# Side-chain swaps in a minibinder against a 2'-5' RNA ligase family protein

The starting design is an 82-residue helical minibinder that lies with its second helix against the target, a 2'-5' RNA ligase family protein from Bacteroidota. All structures and binding effects described here are computed, not measured.

Target sequence: MNDAPLILTLMLDDASQQYFNQLRTAHFPPERNYLDAHLTLFHNLPAHEAQIVKDIEFAAINQTTMQLQIKAVKSIGSGVAFDIECMQLKQLHNYLQQLWQPWLIPQDKQKLWPHITIQNKVTHDAAMLLKAQLENDFESFEATGTGLALFEYRGGPWEFVREFKFGT

Starting design: LSPKMREFFETLLDLYERGDEDAALDQVANFHYANNDGDEDDEESSAVAAALGRLTSRDLRMLTEAVARGDDLAAVIEEIIQ

The two are predicted to dock like this:
């Protein structure tokens, strides 16, 4: 099969999205930065399964907006990510993971660590420097998860397909 | 290697060979942090903890740096699992 796999992310409120995008633009190598900041839930969903979209629609309409705790800054080896805490997000991810078991690749079967990467593909020393800079004045804060977004993987860049707003 | 660790490394190599560097880097980070939050004492948690006991912070750094540089990831994995 030659169809591009689908990627599912959590949508953020506009202010939080803008905040993480600004950090990613500042700290991600520009030649290697194809994407806005994002919180990935699934990396490789089958494009041919119409049930995937139906399940996302059902999950989103029955989910209220989520409060995300931006808990800490973490090294990811060659970069930096924000550590996100949200029980509702982990519950939603686990629910979809159980529904989709026969279609998931091994990467998507692991326990979710919710995070938003703002830097990658740099030296370890650069990552540790940024981590220290951010930690110097860091206080945990909140963001809002507002829906789910679906993309196609295009060999580096992602192509937006559709958004699914949470219910109120 | 446990079946879970073999599957992790096979997935990582496949993502890297396909050129999906972002997914490969995310695979390493997620595997490390999802399984190190400190909750334990059931059979599944014990099996995950044992698998993680074979990866150190140095090993995870070596993997993420290898992906970021485009180095021979298979050679790095072989060094780690010896």
């Amino acid at each position: 099969m030659n169809d591009a796999p689908l990627i599912l992310t959590l949508m953020l409120d506009d202010a939080s999205q803008q905040y993480f995008n600004q950090l990613r633009t500042a700290h991600f190598p520009p030649e290697r930065n194809y994407l806005d900041a994002h919180l990935t839930l699934f990396h490789n969903l089958p494009a041919h399964e119409a049930q995937i979209v139906k399940d996302i629609e059902f999950a989103a309409i029955n989910q209220t907006t989520m409060q995300l705790q931006i808990k800490a800054v973490k090294s990811i080896g060659s970069g930096v990510a924000f550590d996100i805490e949200c029980m509702q997000l982990k519950q939603l991810h686990n629910y979809l993971q159980q529904l989709w078991q026969p279609w998931l690749i091994p990467q998507d079967k692991q326990k979710l660590w919710p995070h938003i990467t703002i830097q990658n593909k740099v030296t370890h020393d650069a990552a540790m420097l940024l981590k220290a800079q951010l930690e110097n004045d860091f206080e945990s804060f909140e963001a809002t998860g507002t829906g789910l977004a679906l993309f196609e993987y295009r060999g580096g860049p992602w192509e937006f397909v559709r958004e699914f707003k949470f219910g109120t | 290697l446990s079946p879970k660790m073999r599957e992790f490394f096979e997935t990582l190599l496949d993502l890297y060979e396909r050129g999906d560097e972002d997914a490969a880097l995310d695979q390493v980070a997620n595997f490390h942090y999802a399984n190190n939050d400190g909750d334990e004492d059931d059979e599944e948690s014990s099996a995950v903890a044992a698998a993680l006991g074979r990866l150190t912070s140095r090993d995870l750094r070596m993997l993420t740096e290898a992906v970021a540089r485009g180095d021979d990831l298979a050679a790095v994995i072989e060094e780690i699992i010896q």

Along that helix, binder Glu21 forms salt bridges with target Arg32 and Lys121, and binder Asp26 hydrogen-bonds to target His43 and His115. Farther along, binder Ala29 and Tyr33 rest on target Ile76 and Trp113 respectively, while the first helix leans on target Pro106 and Gln107. Each design is made from the incumbent, the best design so far. Swapped residues are always the binder's, and the residues they touch are the target's.

1. Isoleucine goes in place of Asp20, which rests on target Tyr153, and glutamine in place of Asp22, which pairs with Lys121. Predicted binding drops sharply. No reliable pose emerges, perhaps because two acids are removed near a basic patch.

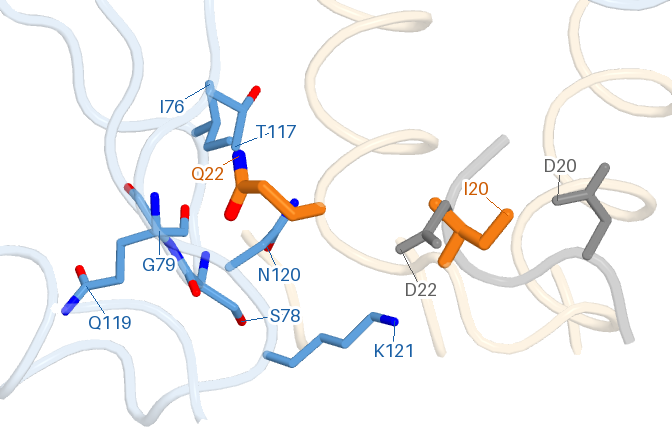
Ile20 and Gln22 laid onto the earlier pose near target Asn120 and Lys121, with old side chains gray, new ones orange and target residues blue. Throughout, dashed lines are the polar contacts of just the one model drawn; a bond that most other predictions lack is treated as absent in the text.

2. This design has arginine in place of Asp22 and valine in place of Leu25, both contacts of target Lys121, plus arginine in place of Asn30 and alanine in place of Tyr33, both contacts of Trp113. Introducing them greatly decreases predicted affinity. The binder cannot be placed with confidence; repulsion from Lys121 and lost aromatic packing may both contribute.

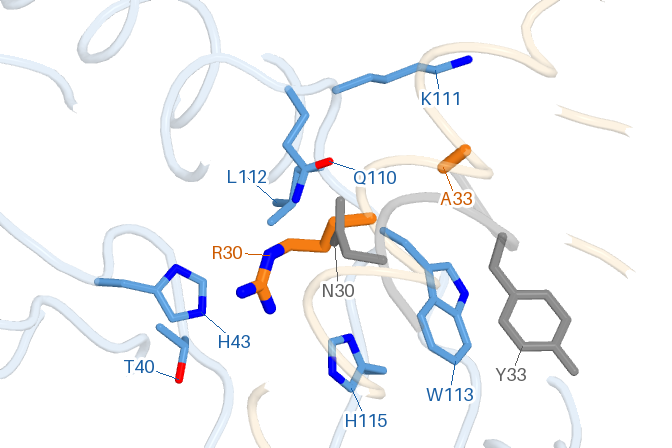
Arg30 and Ala33 laid onto the earlier pose near target Lys111 and Trp113.

3. Aspartate goes in place of Leu25, glutamate in place of both Ala34 and Arg61, and arginine in place of Glu79. The first three originally touch target Lys121, Lys111 and His124 respectively. Modelling suggests essentially unchanged binding, and the incumbent stays. In a shifted pose, Asp25 takes over Asp22's salt bridge to Lys121, but neither glutamate finds a steady partner, so gains and losses may cancel.

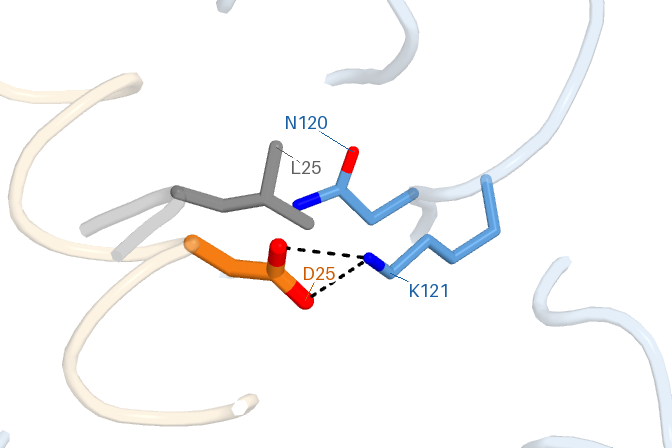
Aspartate in place of Leu25, beside target Asn120 and Lys121.

4. Aspartate again goes in place of Leu25, beside target Lys121, now with asparagine in place of Tyr33, which touches Lys74, Ser75 and Trp113. This variant is predicted to bind better and becomes the incumbent. The pose shifts, with Asp25 bridging to Lys121 and Asn33 hydrogen-bonding to Lys74 while still meeting Trp113. Charge pairing plausibly helps, though neither swap is tested alone.

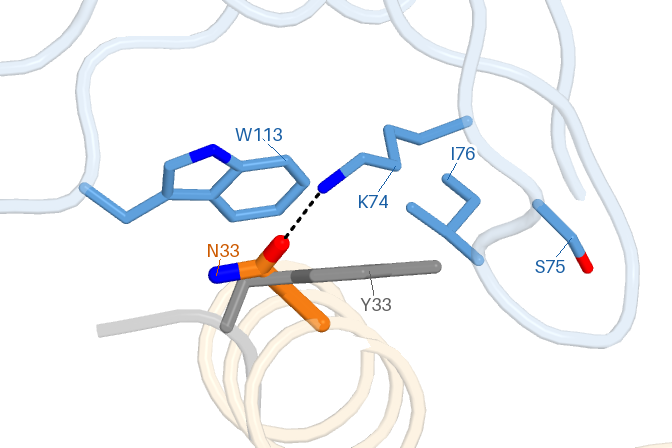
Asparagine in place of Tyr33, with target Lys74 and Trp113.

5. Histidine goes in place of Ala23, which touches target His43 and Gln107, and leucine in place of Asp26, the partner of His43 and His115. The computed verdict is strongly detrimental. No dependable pose is found. Leucine cannot make the carboxylate's hydrogen bonds, and histidine may crowd a tight site.

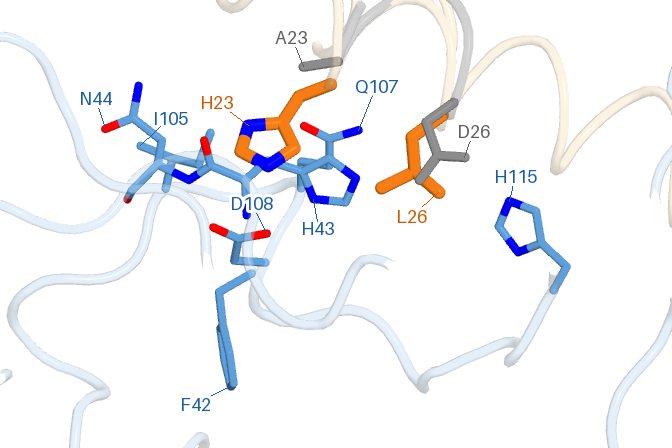
His23 and Leu26 laid onto the earlier pose near target His43, Gln107 and His115.

6. Isoleucine goes in place of Arg18, which lies on target Ile105, and leucine in place of Gly53, whose backbone bonds to Ser78. Against the incumbent, this design is predicted to lose on binding. Ile18 only grazes Asn44, while Leu53 meets Gly77 and His124. That packing apparently fails to repay lost hydrogen bonds, including binder Gln27's to target Gln107.

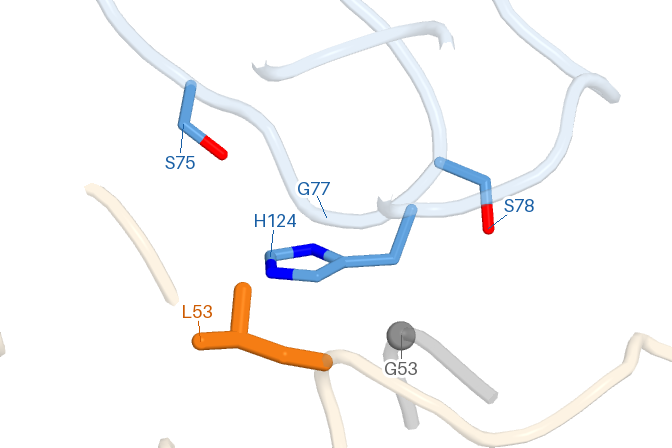
Leucine in place of Gly53, with target Gly77, Ser78 and His124.

7. Arginine goes in place of Glu21, which pairs with target Lys121, and glutamine in place of Asn36, which bonds to Ser75. Threonine in place of Asp14 and methionine in place of Leu55 alter glancing contacts with Pro106 and Ser78. Modelled binding falls steeply. Gln36 and Met55 retain their partners and Thr14 has none, but Arg21 now approaches target Arg32, making charge repulsion the likeliest cause.

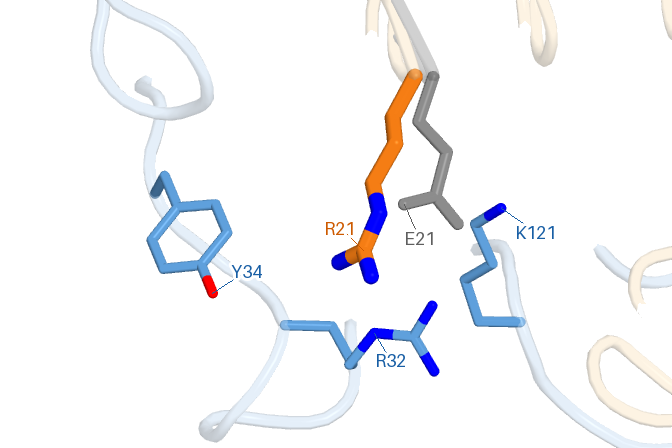
Arginine in place of Glu21, with target Arg32, Tyr34 and Lys121.

8. This design has serine in place of Asp14, which brushes target Pro106, and phenylalanine in place of Arg18, which rests on Ile105. Introducing the pair greatly lowers expected affinity. Ser14 makes no steady contact, and Phe18 only skims Tyr153. As in design 6, the Ile105 contact and several hydrogen bonds elsewhere disappear, suggesting that the long arginine helps seat the binder.

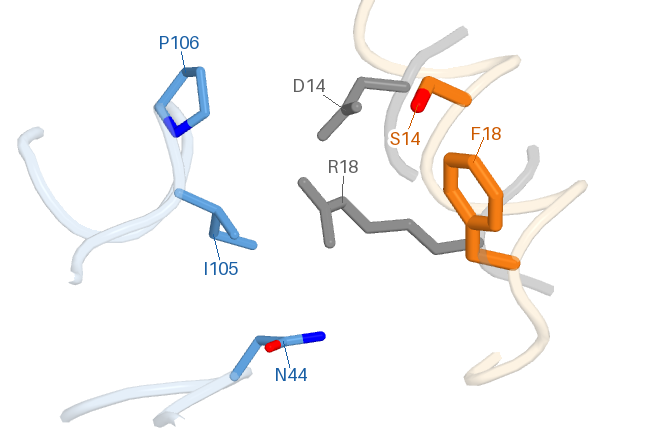
Ser14 and Phe18 swapped in near target Asn44, Ile105 and Pro106.

9. Glycine goes in place of Ala23, which touches target His43 and Gln107, and asparagine in place of Asp37, which pairs with Lys74. The calculation suggests about the same binding, and neither swap is kept. Gly23 loses the His43 packing but preserves the backbone bond to Gln107, while Asn37 scarcely reaches Lys74. Neither the methyl group nor this salt bridge seems essential.

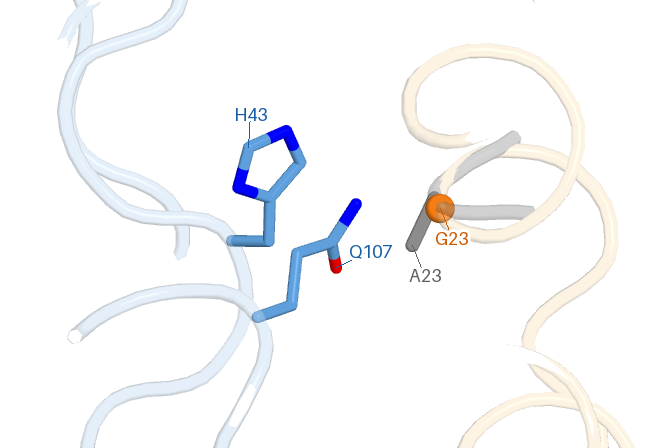
Glycine in place of Ala23, with target His43 and Gln107.

10. Glutamate goes in place of Asp22, which grazes target Leu35 and Trp158, and valine in place of Asn30, which grazes Trp113 and His115. Tyrosine goes in place of His32, which lies on Ile76 and Gly77, and serine in place of the noncontacting Asp39. The variant is kept as the incumbent, with better predicted binding. Glu22 settles against Leu35 and Trp158 and hydrogen-bonds to His38, while Tyr32 extends its packing to Ser75. Val30 and Ser39 add no contacts, so the two longer side chains plausibly share the credit.

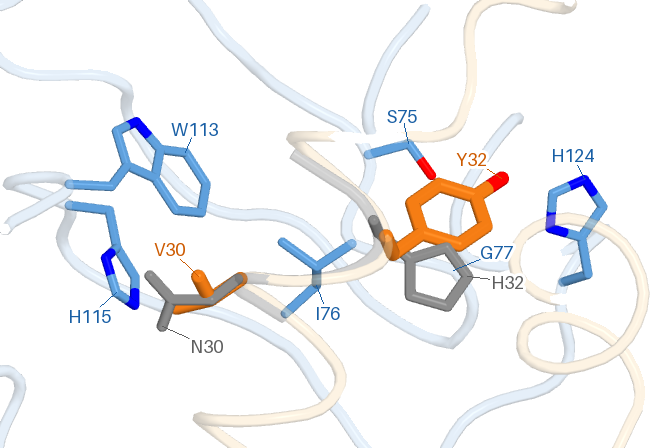
Val30 and Tyr32 swapped in near target Ser75, Ile76, Gly77 and Trp113.

11. Arginine goes in place of both Ala23, which sits against target His43, and Val30, which lightly touches Trp113 and His115. The predicted effect is severely detrimental. Arg23 nonetheless bonds to His43 and Asn44, and Arg30 to Gln110 and Lys111. These contacts do not explain the loss, though burying two bulky cations may be costly.

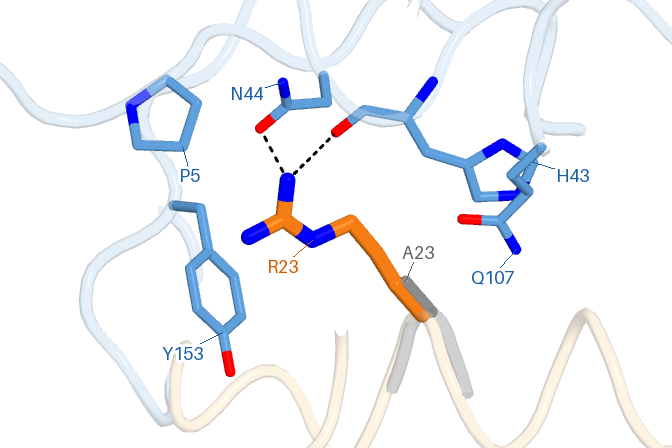
Arginine in place of Ala23, with target His43, Asn44 and Gln107.

12. Aspartate goes in place of Glu22, which touches target Leu35, His38 and Trp158, and glutamate in place of Leu55, which brushes Ser78. Against the incumbent, the pair is expected to lose heavily on binding. The pose shifts, Asp22 bonds to Tyr34 instead of His38, and Glu55 has no steady partner. The shorter acid may be unable to reach His38.

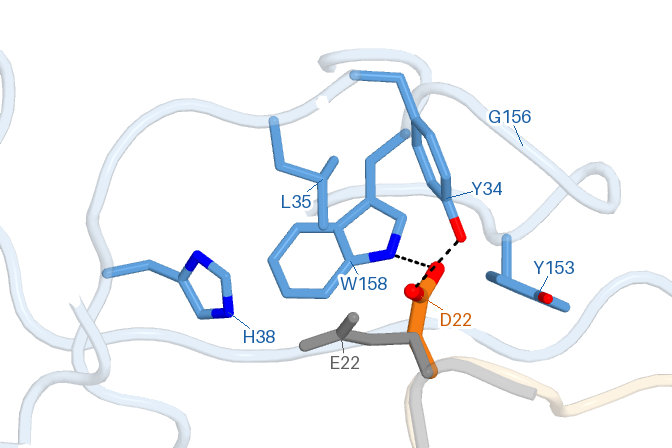
Aspartate in place of Glu22, with target Tyr34, Leu35 and His38.

13. Valine goes in place of Ala23, next to target His43, and phenylalanine in place of Asp25, which pairs with Lys121. Computed binding drops a long way. Val23 retains alanine's contacts, while Phe25 lies against Asn120 and Lys121 without a salt bridge. The lost charge is a likely cause, though valine's bulk may contribute.

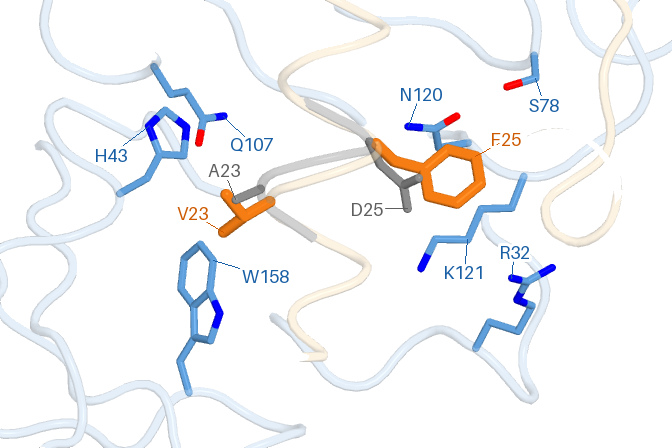
Val23 and Phe25 swapped in near target His43, Asn120 and Lys121.

14. This design has leucine in place of Asp25, the partner of target Lys121, and arginine in place of Ala29, which rests on Ile76. Introducing them sharply reduces predicted affinity. No trustworthy pose results. Leucine gives up the salt bridge, but the starting design accommodates it, so arginine may also fit poorly against the nonpolar Ile76.

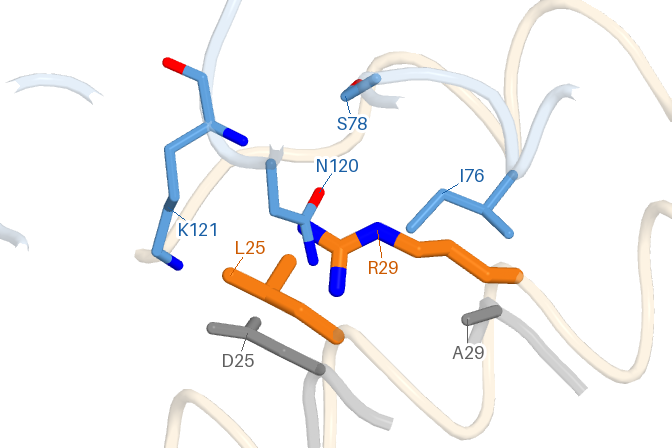
Leu25 and Arg29 laid onto the earlier pose near target Ile76 and Lys121.

15. Isoleucine goes in place of both Leu15, which touches target Gln107, and Leu60, which has no steady target contact. Modelling suggests better binding, and this design becomes the incumbent. Neither position changes partners, but binder Thr11 gains packing against target Pro106, and binder Arg54 a hydrogen bond to target His124. The altered branching may subtly adjust how the helices sit.

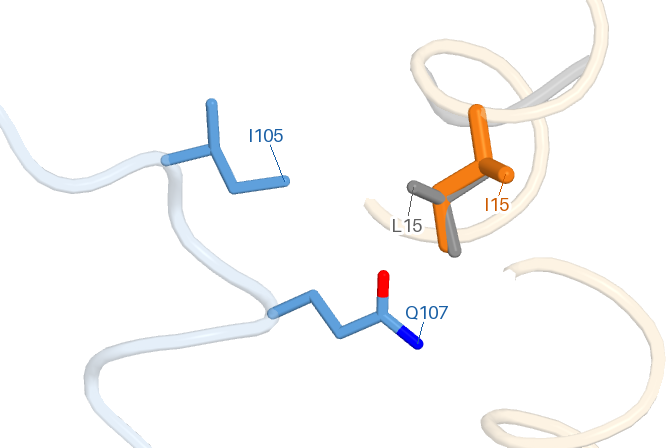
Isoleucine in place of Leu15, with target Ile105 and Gln107.

16. Serine goes in place of Thr56 and glutamate in place of Asp71, both loop residues without steady target contacts. The variant shows no real gain or loss in predicted binding and is set aside. Neither new residue engages the target, which probably explains the tie.

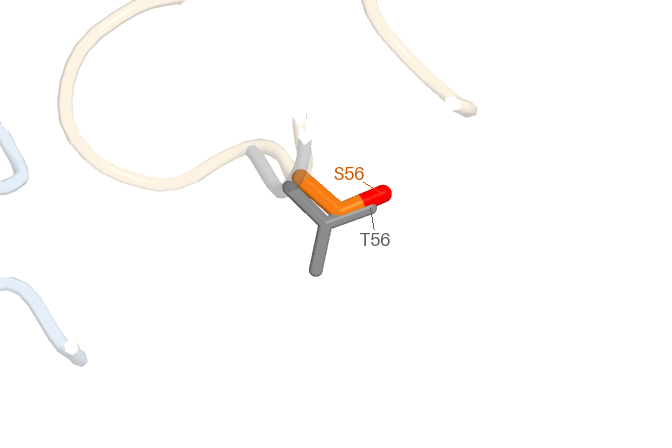
Serine in place of Thr56, with no target residue close enough to draw.

17. Serine goes in place of Thr11, which touches target Pro106 and Gln107, and asparagine in place of Arg18, which touches Ile105. Tryptophan goes in place of Glu22, the partner of Leu35 and His38, and leucine in place of Ala29, which meets Ile76. The computed verdict is strongly unfavorable. In a shifted pose, Trp22 contacts target Ile7, Thr40, His43 and Trp158, and Leu29 adds Trp113 and His115, but Ser11 and Asn18 disengage. Extra hydrophobic packing apparently cannot replace the first-helix contacts, the His38 bond and binder Glu21's bridge to target Lys121.

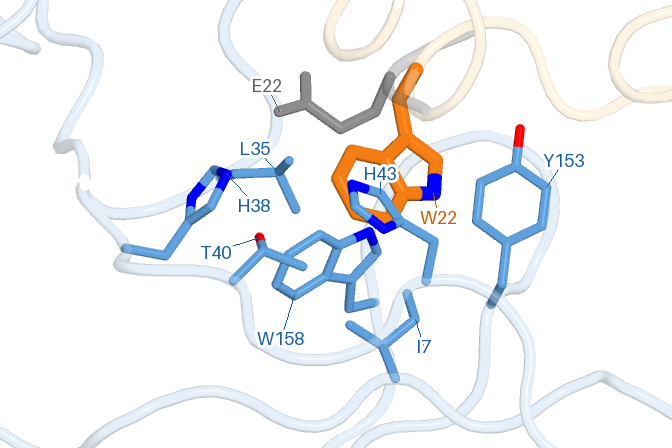
Tryptophan in place of Glu22, with target Ile7, Thr40, His43 and Trp158.

The best design overall is design 15, which is predicted to bind far better than the start, through a confidently modelled interface. It carries Asp25 and Asn33 from design 4, Glu22, Val30, Tyr32 and Ser39 from design 10, and its own Ile15 and Ile60.

Final design: LSPKMREFFETLLDIYERGDEEAADDQVAVFYNANNDGSEDDEESSAVAAALGRLTSRDIRMLTEAVARGDDLAAVIEEIIQ

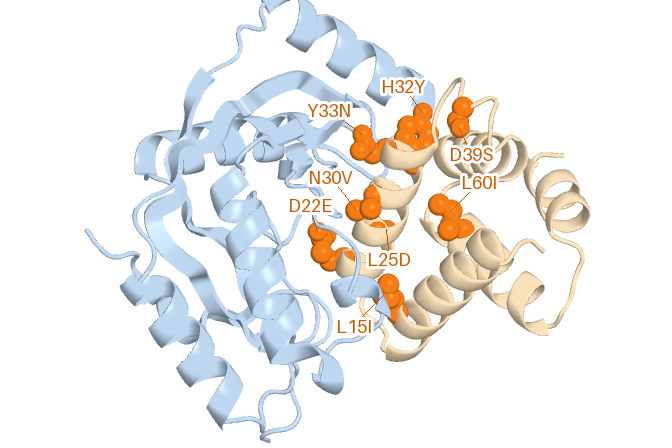
The final complex, with the target pale blue, the binder pale orange and side chains that differ from the start as orange spheres.

The predictions favor a binder whose second helix presents acids: Glu21 and Asp25 for the basic patch of target Arg32 and Lys121, Asp26 for target His43 and His115, and a glutamate at position 22 long enough to reach target His38. Small residues suit binder positions 23 and 29, while an aromatic ring at 32 covers target Ser75 to Gly77. Binder Thr11, Ile15, Arg18 and Gln27 support this core through packing and hydrogen bonds along target Ile105 to Gln110.

Because every swap is tested in company, these preferences remain inferences. The predictions argue against arginine on the contacting face of the second helix, hydrophobic replacements for its acids, bulk at positions 23 and 29, and removal of Arg18. Added contacts alone do not ensure better predicted binding, especially when they displace well-matched polar ones.